# Talking to an Acidic Edge: An Antibody Fv Meets Csx3

Start with a leucine. It sits in a loop of the target, with a proline and two aspartates just before it and an arginine just after: one greasy side chain in a crowd of charge. Any binder that lands here has to satisfy both characters at once.

The target is Csx3, a bacterial CRISPR-associated protein, and the binder is an antibody Fv, a VH paired with a VL. Everything here, structures and binding changes alike, is computed by a model judging predicted interfaces; nothing is measured.

Target, Csx3: MNSYKVTLGQEEDGSSLLKLAFGEPASNGEIVVDAVTAIHALDLKGGRLIRINGPASLPVAVAISHEVGHKYGVVAVWDPKIGKYVVAISHDPDLRIGDLID

Starting design, VH then VL: VH: QVQLQESGPGLVKPSETLSLTCTVSGGSISSSRYYWGWIRQPPGKGLEWIGSIYHNGNTSYNPSLKSRVTISVDTSKNQFSLKMNSMTAADTAVYYCARQEWVRDERRGRVWYTVFQYWGQGTLVTVSS VL: QSALTQPPSVSGAPGQRVAISCTGSSANSGRISSVHWYQQLPRTAPKLLIYGGDQRPSGVPDRFSGSQSGTSASLVITGLQPEDEADYFCQSTDSFLSMLVFGTGTKVTVL

Folding the sequences together gives this model.
Amino acid sequence: MNSYKVTLGQEEDGSSLLKLAFGEPASNGEIVVDAVTAIHALDLKGGRLIRINGPASLPVAVAISHEVGHKYGVVAVWDPKIGKYVVAISHDPDLRIGDLID
Amino acid sequence: QVQLQESGPGLVKPSETLSLTCTVSGGSISSSRYYWGWIRQPPGKGLEWIGSIYHNGNTSYNPSLKSRVTISVDTSKNQFSLKMNSMTAADTAVYYCARQEWVRDERRGRVWYTVFQYWGQGTLVTVSS
Amino acid sequence: QSALTQPPSVSGAPGQRVAISCTGSSANSGRISSVHWYQQLPRTAPKLLIYGGDQRPSGVPDRFSGSQSGTSASLVITGLQPEDEADYFCQSTDSFLSMLVFGTGTKVTVL
Repeated sequence: MNSYKVTLGQEEDGSSLLKLAFGEPASNGEIVVDAVTAIHALDLKGGRLIRINGPASLPVAVAISHEVGHKYGVVAVWDPKIGKYVVAISHDPDLRIGDLID
Repeated sequence: QVQLQESGPGLVKPSETLSLTCTVSGGSISSSRYYWGWIRQPPGKGLEWIGSIYHNGNTSYNPSLKSRVTISVDTSKNQFSLKMNSMTAADTAVYYCARQEWVRDERRGRVWYTVFQYWGQGTLVTVSS
Repeated sequence: QSALTQPPSVSGAPGQRVAISCTGSSANSGRISSVHWYQQLPRTAPKLLIYGGDQRPSGVPDRFSGSQSGTSASLVITGLQPEDEADYFCQSTDSFLSMLVFGTGTKVTVL
């Protein structure tokens, strides 16, 4: 994975944290392929909530969301202007799309 | 109403492993709505979060303790457990289990927080030779 | 070490007002989220008192109030009662360290 890094961490509430970072310079098409490959290598187990934080182009964000959206009840993405995660995908009865979490 | 109860030894020798179990009654540990946490409090001191677990086995740990802590869940017994290796006198504390849940901001409407709403009574663990 | 600093103790006479501060350290000031408060009566488990900086759960008297601005939070008890004598802990998250942090704790003494 030379052009894009995806690592799995934890958050304080037991949820998963997907950390995103650029690697070596590459075309956006190559970056998307590397992002998907990196996610597959993580072998994500699923759960109630995954948080996503890090720089991503729209194509990368869409590809990542597609890969995780079926494995987690909630996908929340960091918004640095708000200083909170915004729920972008939800299958959860409580947390809804647009809700904010820490 | 949900109740949590810690069980395990009250005395552990230095360098040995602490093993505690939290038994949940009046509710299901398999609920998709909750996380389950361990928090400790040295005598006369403050609270320290050890870690939390979701019913599918996903865990999060305090980074300062992560190398020697394992939290696990047994859904068939409605229990979750703490193992802590290499105990020292500094680990003498009351150990609490607690249910971690999402609560909604009643005024702002679209903001949620995680809190520890229900706690066990705590169990004192003393590390002494 | 705790990233959230509280005064070790505060005191007041019955009926008085006391305030307890909770301040994030400058080393961790970039990412302290919403602050919650727990009351711990002697020899009991903590009880949630305030969440989200200023929200009272059902059953908590309105003499307890909270506020937060950035990395600083405050718990205020008005009309202080003898039963309010307890330890009070703030709690937040440190997203940089990916952990839950509790404050150092404040003992409230009713004179």

Residue numbers simply count along each chain. That leucine is Leu95 of the target. Around it lie Asp94, Arg96 and Asp99, and further along the site come Glu11, Glu12 and Asp13, with Arg48 as a basic counterpoint. In the starting model, VH covers most of this surface, and VL reaches Glu12 and Asp102 at the edge. Each variant below is built on the current lead, which for now is the starting design.

## Variant 1: VH Trp112 to tyrosine

We begin in CDR-H3 of VH, with tyrosine in place of Trp112. The tryptophan packs against the target's Asp94, Leu95 and Asp99, hydrogen-bonds to Asp99, and pairs backbone to backbone with Leu100.

Tyrosine in place of Trp112 is predicted to weaken binding severely. The current lead stays as it is.

The model no longer settles on a believable placement for the tyrosine, so there are no new contacts to read. Both residues are aromatic, and the contacts don't tell us why this swap costs so much.

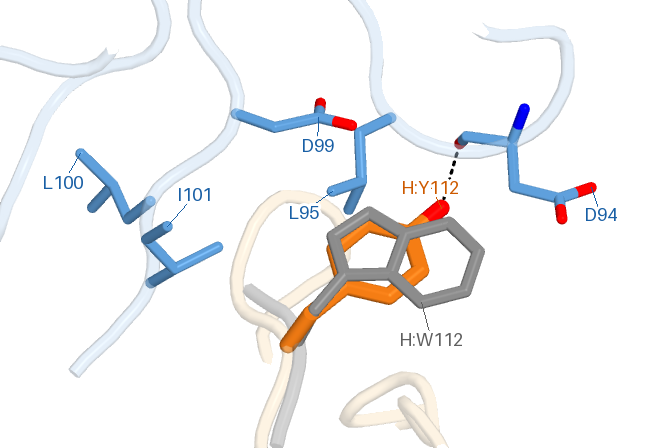
Tyrosine in place of VH Trp112, near target residues Asp94, Leu95, Asp99, Leu100 and Ile101; old side chain gray, new one orange, target residues blue. In every panel, a dashed line is a polar contact in that particular model; the text counts only contacts that most of the models share.

## Variant 2: VH Trp112 to asparagine

Same position, same lead: asparagine in place of Trp112. The tryptophan's contacts are the ones we just saw, with Leu95 and Asp99 at their center.

The way I see it, asparagine in place of Trp112 is a non-event for binding, at least as predicted. The lead does not change.

Asparagine still touches Leu95, still hydrogen-bonds to Asp99, and keeps the backbone pairing with Leu100 while its side chain adds a bond to that residue's backbone. Elsewhere, VH Tyr35 now packs on Arg48, and VH Arg104 comes up against Arg96, like charge to like. My inference is that a small polar side chain makes up in hydrogen bonds for what it loses in bulk.

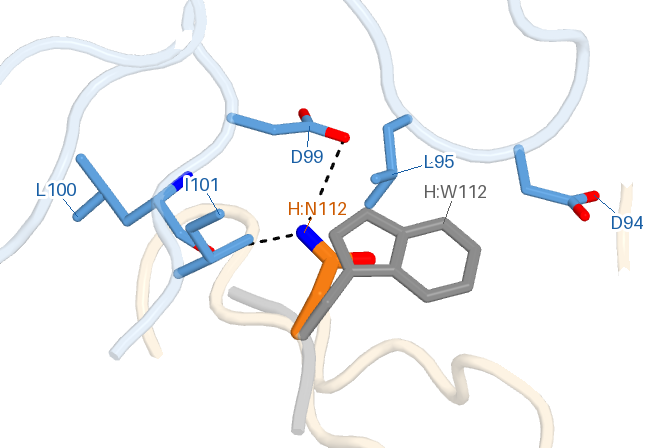
Asparagine in place of VH Trp112, with target residues Asp94, Leu95, Asp99, Leu100 and Ile101.

## Variant 3: VH Trp102 to tyrosine

Now the other CDR-H3 tryptophan: tyrosine in place of Trp102. This tryptophan rests on the target's Leu49, Leu95 and Ile101, a purely greasy patch.

Relative to the current lead, tyrosine in place of Trp102 probably binds better, by the model's estimate. It becomes the new lead.

Tyrosine keeps Leu95, gives up Leu49 and Ile101, and picks up Arg48 along with a hydrogen bond to Asp13. The surroundings shift too: VH Arg110 moves its hydrogen bond from the backbone of Ile97 to that of Asp94, VH Trp112 and Tyr113 reach Asp102, and VL Ser33 lets go of Asp102. A likely reason is that tyrosine, aromatic but with a polar hydroxyl, suits a patch where leucine sits beside charge.

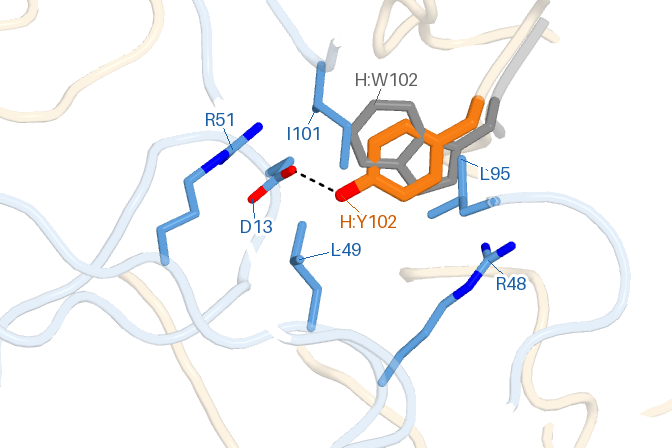
Tyrosine in place of VH Trp102, with target residues Asp13, Arg48, Leu49, Arg51, Leu95 and Ile101.

## Variant 4: VH Tyr35 to leucine

Over to CDR-H1, with leucine in place of Tyr35. In the current lead this tyrosine lies across Asp13, Gly14, Ser15 and Arg48 of the target.

As a result of leucine in place of Tyr35, predicted affinity toward the target is lost. The lead stays put.

Leucine holds on to Gly14 alone, while VH Tyr102 gains a contact with Leu49. I'd infer that the broad aromatic side chain was doing the covering here, and that leucine is too small to replace it.

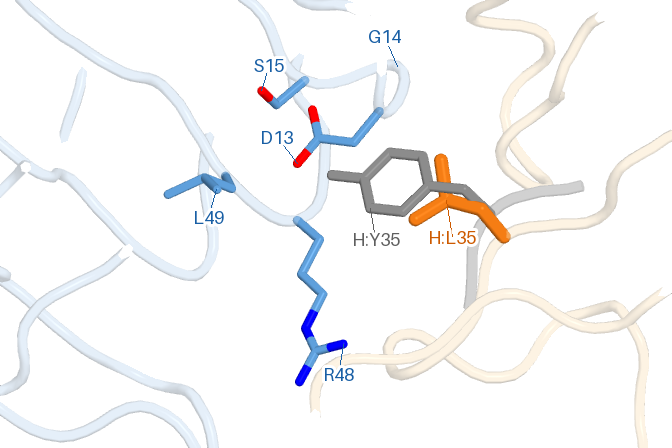
Leucine in place of VH Tyr35, with target residues Asp13, Gly14, Ser15, Arg48 and Leu49.

## Variant 5: VH Trp112 to leucine

Back to position 112, now with Tyr102 in the background: leucine in place of Trp112. The tryptophan touches Asp94, Leu95 and Asp99, hydrogen-bonds to Asp99, and pairs through its backbone with Leu100 and Asp102.

Relative to the current lead, leucine in place of Trp112 is predicted to make the interaction with the target stronger. It becomes the new lead.

On paper leucine does less: it packs on Asp99 and keeps the backbone pairing with Leu100. Meanwhile VH Arg33 packs on Asp94, and VH Arg104 hydrogen-bonds to that residue's backbone, though it also nears Arg96. Tyr35, Tyr54 and Asn56 of VH each lose a glycine contact. Perhaps a compact, nonpolar side chain lets the neighboring arginines settle against the acidic loop, but the contact list alone doesn't prove it.

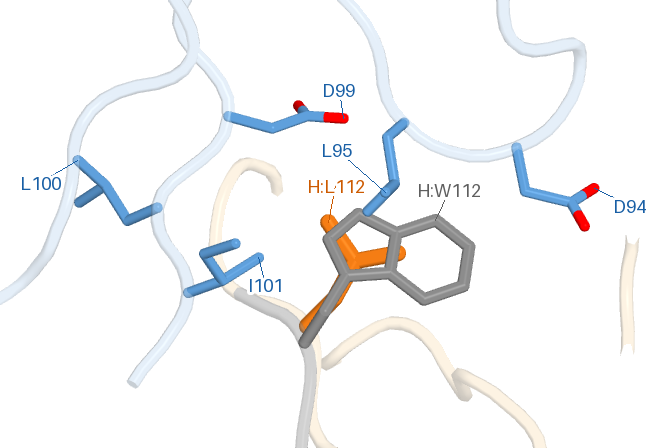
Leucine in place of VH Trp112, with target residues Asp94, Leu95, Asp99, Leu100 and Ile101.

## Variant 6: VH Asn56 to aspartate

In CDR-H2, we try aspartate in place of Asn56. The asparagine only grazes the target, at Gly46 and Gly47.

Per the model, aspartate in place of Asn56 probably does not alter affinity for the target. The lead stands.

Aspartate sits just as loosely, now by Gly47 and Arg48, and VH Arg110 drops its hydrogen bond to the backbone of Ile97. A negative charge near Arg48 sounds attractive, but the contact is probably too slight to matter.

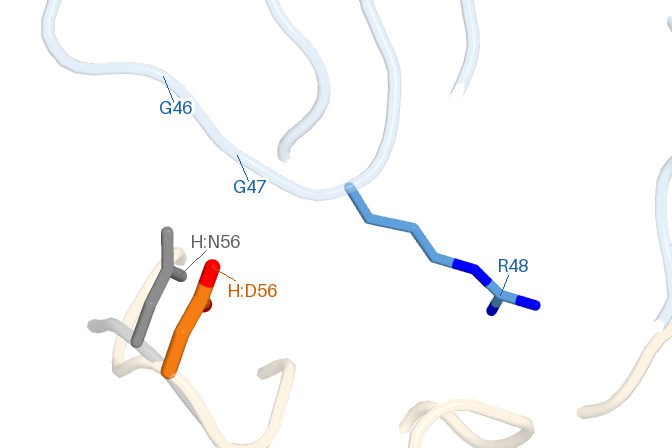
Aspartate in place of VH Asn56, with target residues Gly46, Gly47 and Arg48.

## Variant 7: VH Asn58 to lysine

Two residues along in CDR-H2: lysine in place of Asn58. The asparagine makes only marginal contact with Gly14, Gly46 and Gly47.

Lysine in place of Asn58 is predicted to weaken binding. The current lead is kept.

Locally, lysine looks busier, packing on Gly14 and hydrogen-bonding to Ser16. VH Leu112 also gains Ile101, and VL Ser33 gains a hydrogen bond to Asp102. Yet VH Tyr102 comes off Arg48, VH Val111 off Lys84, and VL Thr93 off Glu12. The longer, charged side chain may be buying its contacts at its neighbors' expense.

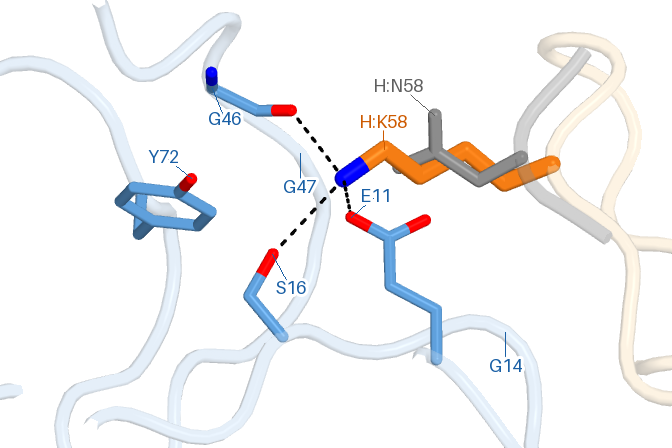
Lysine in place of VH Asn58, with target residues Glu11, Gly14, Ser16, Gly46, Gly47 and Tyr72.

## Variant 8: VH Arg33 to glutamate

Here the charge flips in CDR-H1: glutamate in place of Arg33. The arginine forms a salt bridge with Asp94, packs on Pro93 and Asp94, and bonds through its backbone to Arg48.

The way I see it, glutamate in place of Arg33 is a loss for binding, again as predicted. The lead is unchanged.

The backbone bond to Arg48 survives, and VH Leu112 gains Ile101, but glutamate now sits against Asp94 with the same charge. Repulsion where there was attraction is the likely reason.

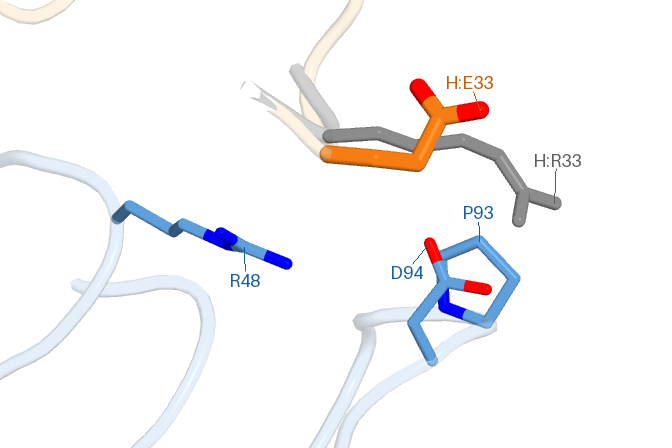
Glutamate in place of VH Arg33, with target residues Arg48, Pro93 and Asp94.

## Variant 9: VH Gln100 to arginine

At the start of CDR-H3, we put arginine in place of Gln100. In the current lead, the glutamine has no lasting contact with the target.

Relative to the current lead, arginine in place of Gln100 probably binds far better, according to the model. It becomes the new lead.

Arginine forms a salt bridge with Glu12. Elsewhere, VH Asn58 bonds to the backbone of Gly14, VL Ser34 to Asp102, and VL Ser98 packs on Glu11. In exchange, hydrogen bonds disappear from VH Ser60 to the backbone of Gly14, from Tyr102 to Asp13, and from Arg110 to the backbone of Ile97. The simplest inference is that a positive charge has found an unanswered negative one.

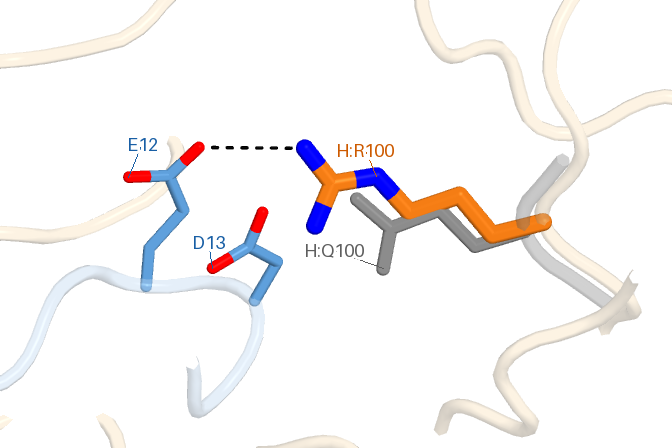
Arginine in place of VH Gln100, with target residues Glu12 and Asp13.

## Variant 10: VH Arg104 to glutamate

Another charge reversal in CDR-H3: glutamate in place of Arg104. The arginine bridges to Asp99 and hydrogen-bonds to the backbone of Asp94, despite lying close to Arg96.

As a result of glutamate in place of Arg104, predicted affinity toward the target is lost. The lead holds.

Glutamate finds no stable partner, not even Arg96, and the only gain is VH Tyr102 packing on Ile101. Losing a positive charge beside Asp99 probably explains the drop.

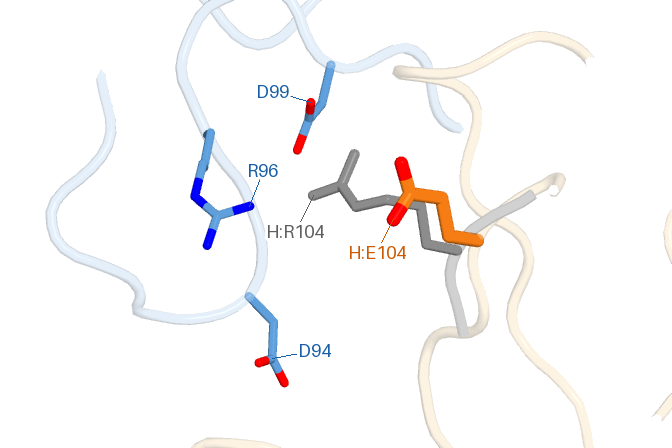
Glutamate in place of VH Arg104, with target residues Asp94, Arg96 and Asp99.

## Variant 11: VH Ser60 to threonine

Back in CDR-H2, a small change: threonine in place of Ser60. The serine packs on Glu12 and hydrogen-bonds to its backbone.

Relative to the current lead, threonine in place of Ser60 is predicted to make the interaction with the target neither stronger nor weaker. The lead stays.

Threonine keeps both contacts and adds packing on Gln10, to which VH Asn58 now hydrogen-bonds. The extra methyl group apparently fits without earning anything.

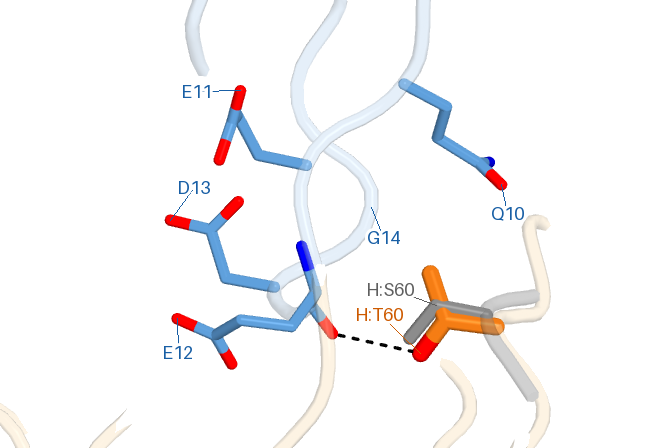
Threonine in place of VH Ser60, with target residues Gln10, Glu11, Glu12, Asp13 and Gly14.

## Variant 12: VL Leu100 to glutamate

We cross to VL, CDR-L3: glutamate in place of Leu100. The leucine packs on Glu12.

Per the model, glutamate in place of Leu100 probably lowers affinity for the target. The current lead remains.

Glutamate still touches Glu12, but now acid faces acid. VH Tyr102 gains Ile101, and VH Asn58 loses its bond to the backbone of Gly14. Like-charge repulsion is the likely cause.

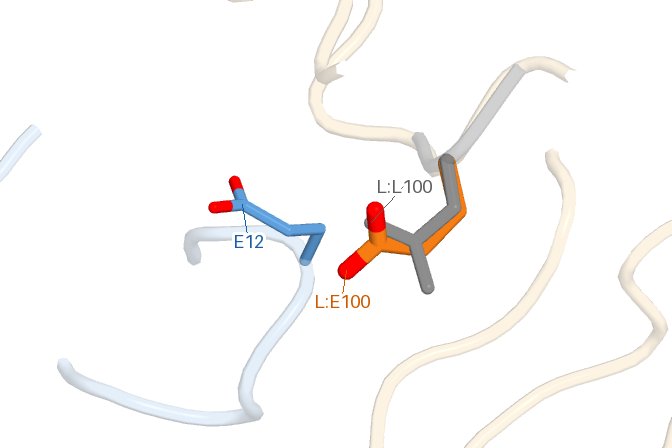
Glutamate in place of VL Leu100, with target residue Glu12.

## Variant 13: VH Arg100 to serine

This one revisits the arginine now in the lead: serine in place of Arg100. The arginine holds the salt bridge to Glu12.

Serine in place of Arg100 is predicted to weaken binding. Arginine stays in the lead.

Serine reaches nothing reliably. VH Asn58 swaps the backbone of Gly14 for that of Gly46, VH Ser60 regains the backbone of Gly14, VH Tyr102 gains Ile101, and VL Ser34 loses Asp102. Since neither serine nor the original glutamine carries a charge, the salt bridge is the natural suspect.

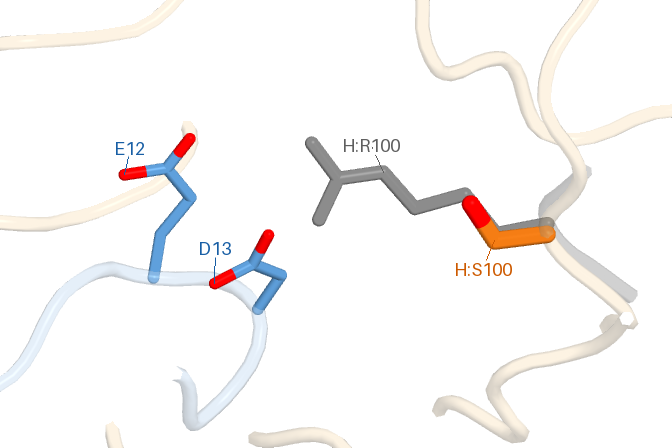
Serine in place of VH Arg100, with target residues Glu12 and Asp13.

## Variant 14: VL Ser34 to glycine

In CDR-L1 of VL, glycine in place of Ser34. The serine hydrogen-bonds to Asp102.

The way I see it, glycine in place of Ser34 is a non-event for binding, going by the prediction. The lead is unchanged.

Glycine has no side chain to offer, yet its backbone bonds to Asp102 instead. That substitution of one hydrogen bond for another probably keeps things level.

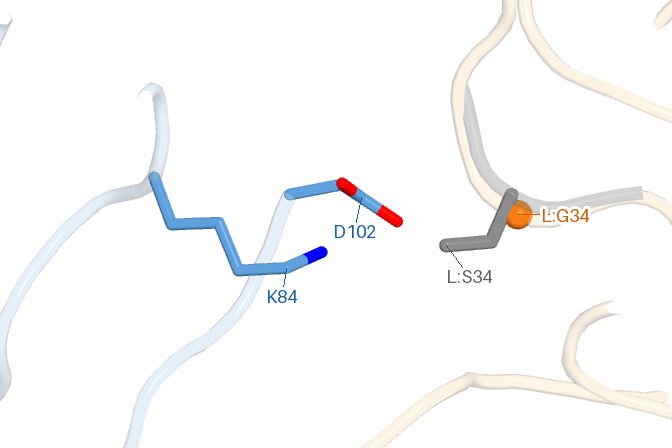
Glycine in place of VL Ser34, with target residues Lys84 and Asp102.

## Variant 15: VL Ser98 to valine

In CDR-L3, valine in place of Ser98. The serine packs on Glu11 and hydrogen-bonds to the backbone of Gln10.

Relative to the current lead, valine in place of Ser98 probably binds the same, as modelled. The lead stands.

Valine can't make that hydrogen bond, but it packs on both Glu11 and Glu12. A little more nonpolar bulk seems to offset the lost polar contact.

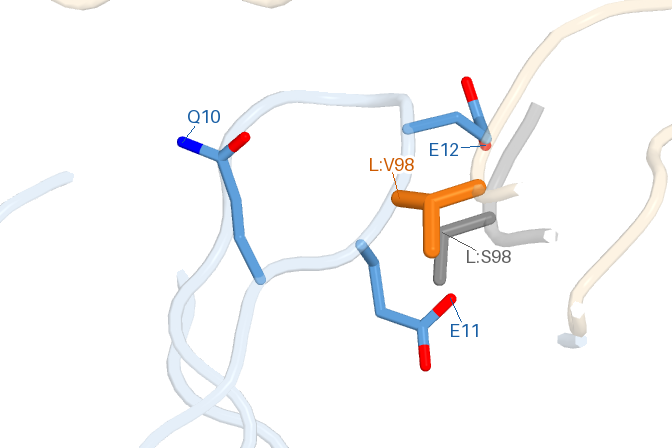
Valine in place of VL Ser98, with target residues Gln10, Glu11 and Glu12.

## Variant 16: VH Asn56 to aspartate, on the newer lead

We return to aspartate in place of Asn56, this time with Arg100 present. The asparagine just brushes Gly47.

As a result of aspartate in place of Asn56, predicted affinity toward the target is neither gained nor lost. The lead is kept.

Aspartate brushes Gly47 in the same way. With so little contact before or after, the added charge likely has nothing to work on.

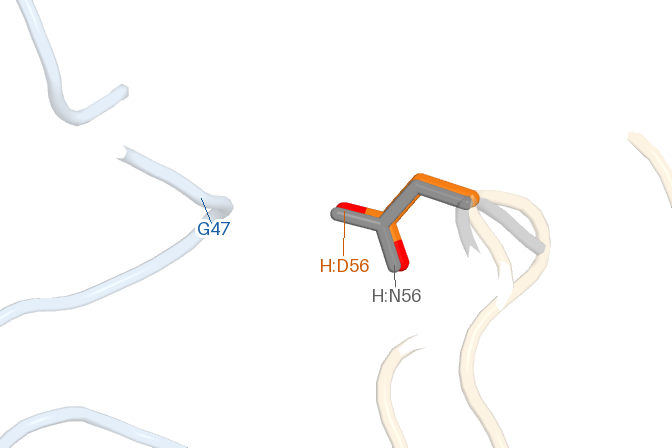
Aspartate in place of VH Asn56 on the newer lead, with target residue Gly47.

## Where the design ends up

The best design overall is the lead from variant 9. It carries three mutations in VH CDR-H3: Arg100, Tyr102 and Leu112. The model predicts far better binding than for the starting design, with a confident interface.

Final design, VH then VL: VH: QVQLQESGPGLVKPSETLSLTCTVSGGSISSSRYYWGWIRQPPGKGLEWIGSIYHNGNTSYNPSLKSRVTISVDTSKNQFSLKMNSMTAADTAVYYCARREYVRDERRGRVLYTVFQYWGQGTLVTVSS VL: QSALTQPPSVSGAPGQRVAISCTGSSANSGRISSVHWYQQLPRTAPKLLIYGGDQRPSGVPDRFSGSQSGTSASLVITGLQPEDEADYFCQSTDSFLSMLVFGTGTKVTVL

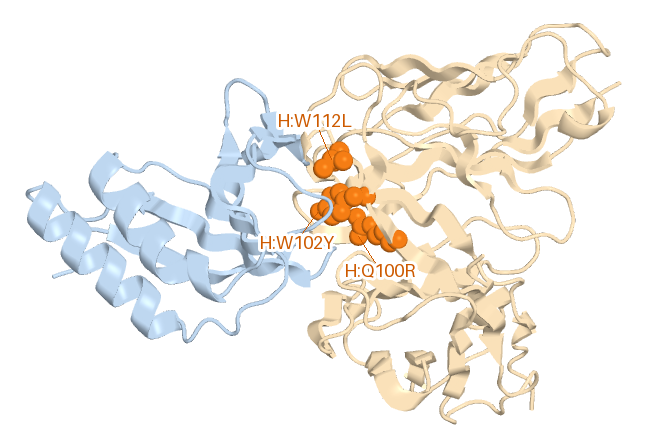
The whole final complex, target in pale blue and binder in pale orange, with the side chains that differ from the start as orange spheres.

## What this target wants from a binder

Above all, the predictions favor positive charge against the acidic residues. VH Arg33 answers Asp94, Arg100 answers Glu12, and Arg104 answers Asp99. Position 100 is the best tested: arginine is favored over both glutamine and serine. At 33 and 104, only the reversal to glutamate was tried, so we know that acid is disfavored, not that arginine is the best choice.

Next come the aromatics. Tyrosine is favored over leucine at VH 35, where it covers Asp13 and Arg48, and over tryptophan at VH 102, where it packs on Arg48 and Leu95. The hydrogen bond from Tyr102 to Asp13 is absent from the final model, so don't rest the case on it.

At VH 112, near Leu95 and Asp99, leucine is favored over tryptophan. Asparagine merely matched tryptophan and tyrosine did far worse, but both were tried in an earlier background, so that ranking deserves caution.

On VL, keep Leu100 nonpolar against Glu12. Positions 34 and 98 look forgiving, as do VH 56 and 60, at least for the changes tried.

What to avoid? Acidic side chains facing Asp94, Asp99 or Glu12, and lysine at VH 58, where new local contacts came with losses elsewhere. That last point travels well: a mutation can gain contacts of its own and still be predicted to weaken the whole.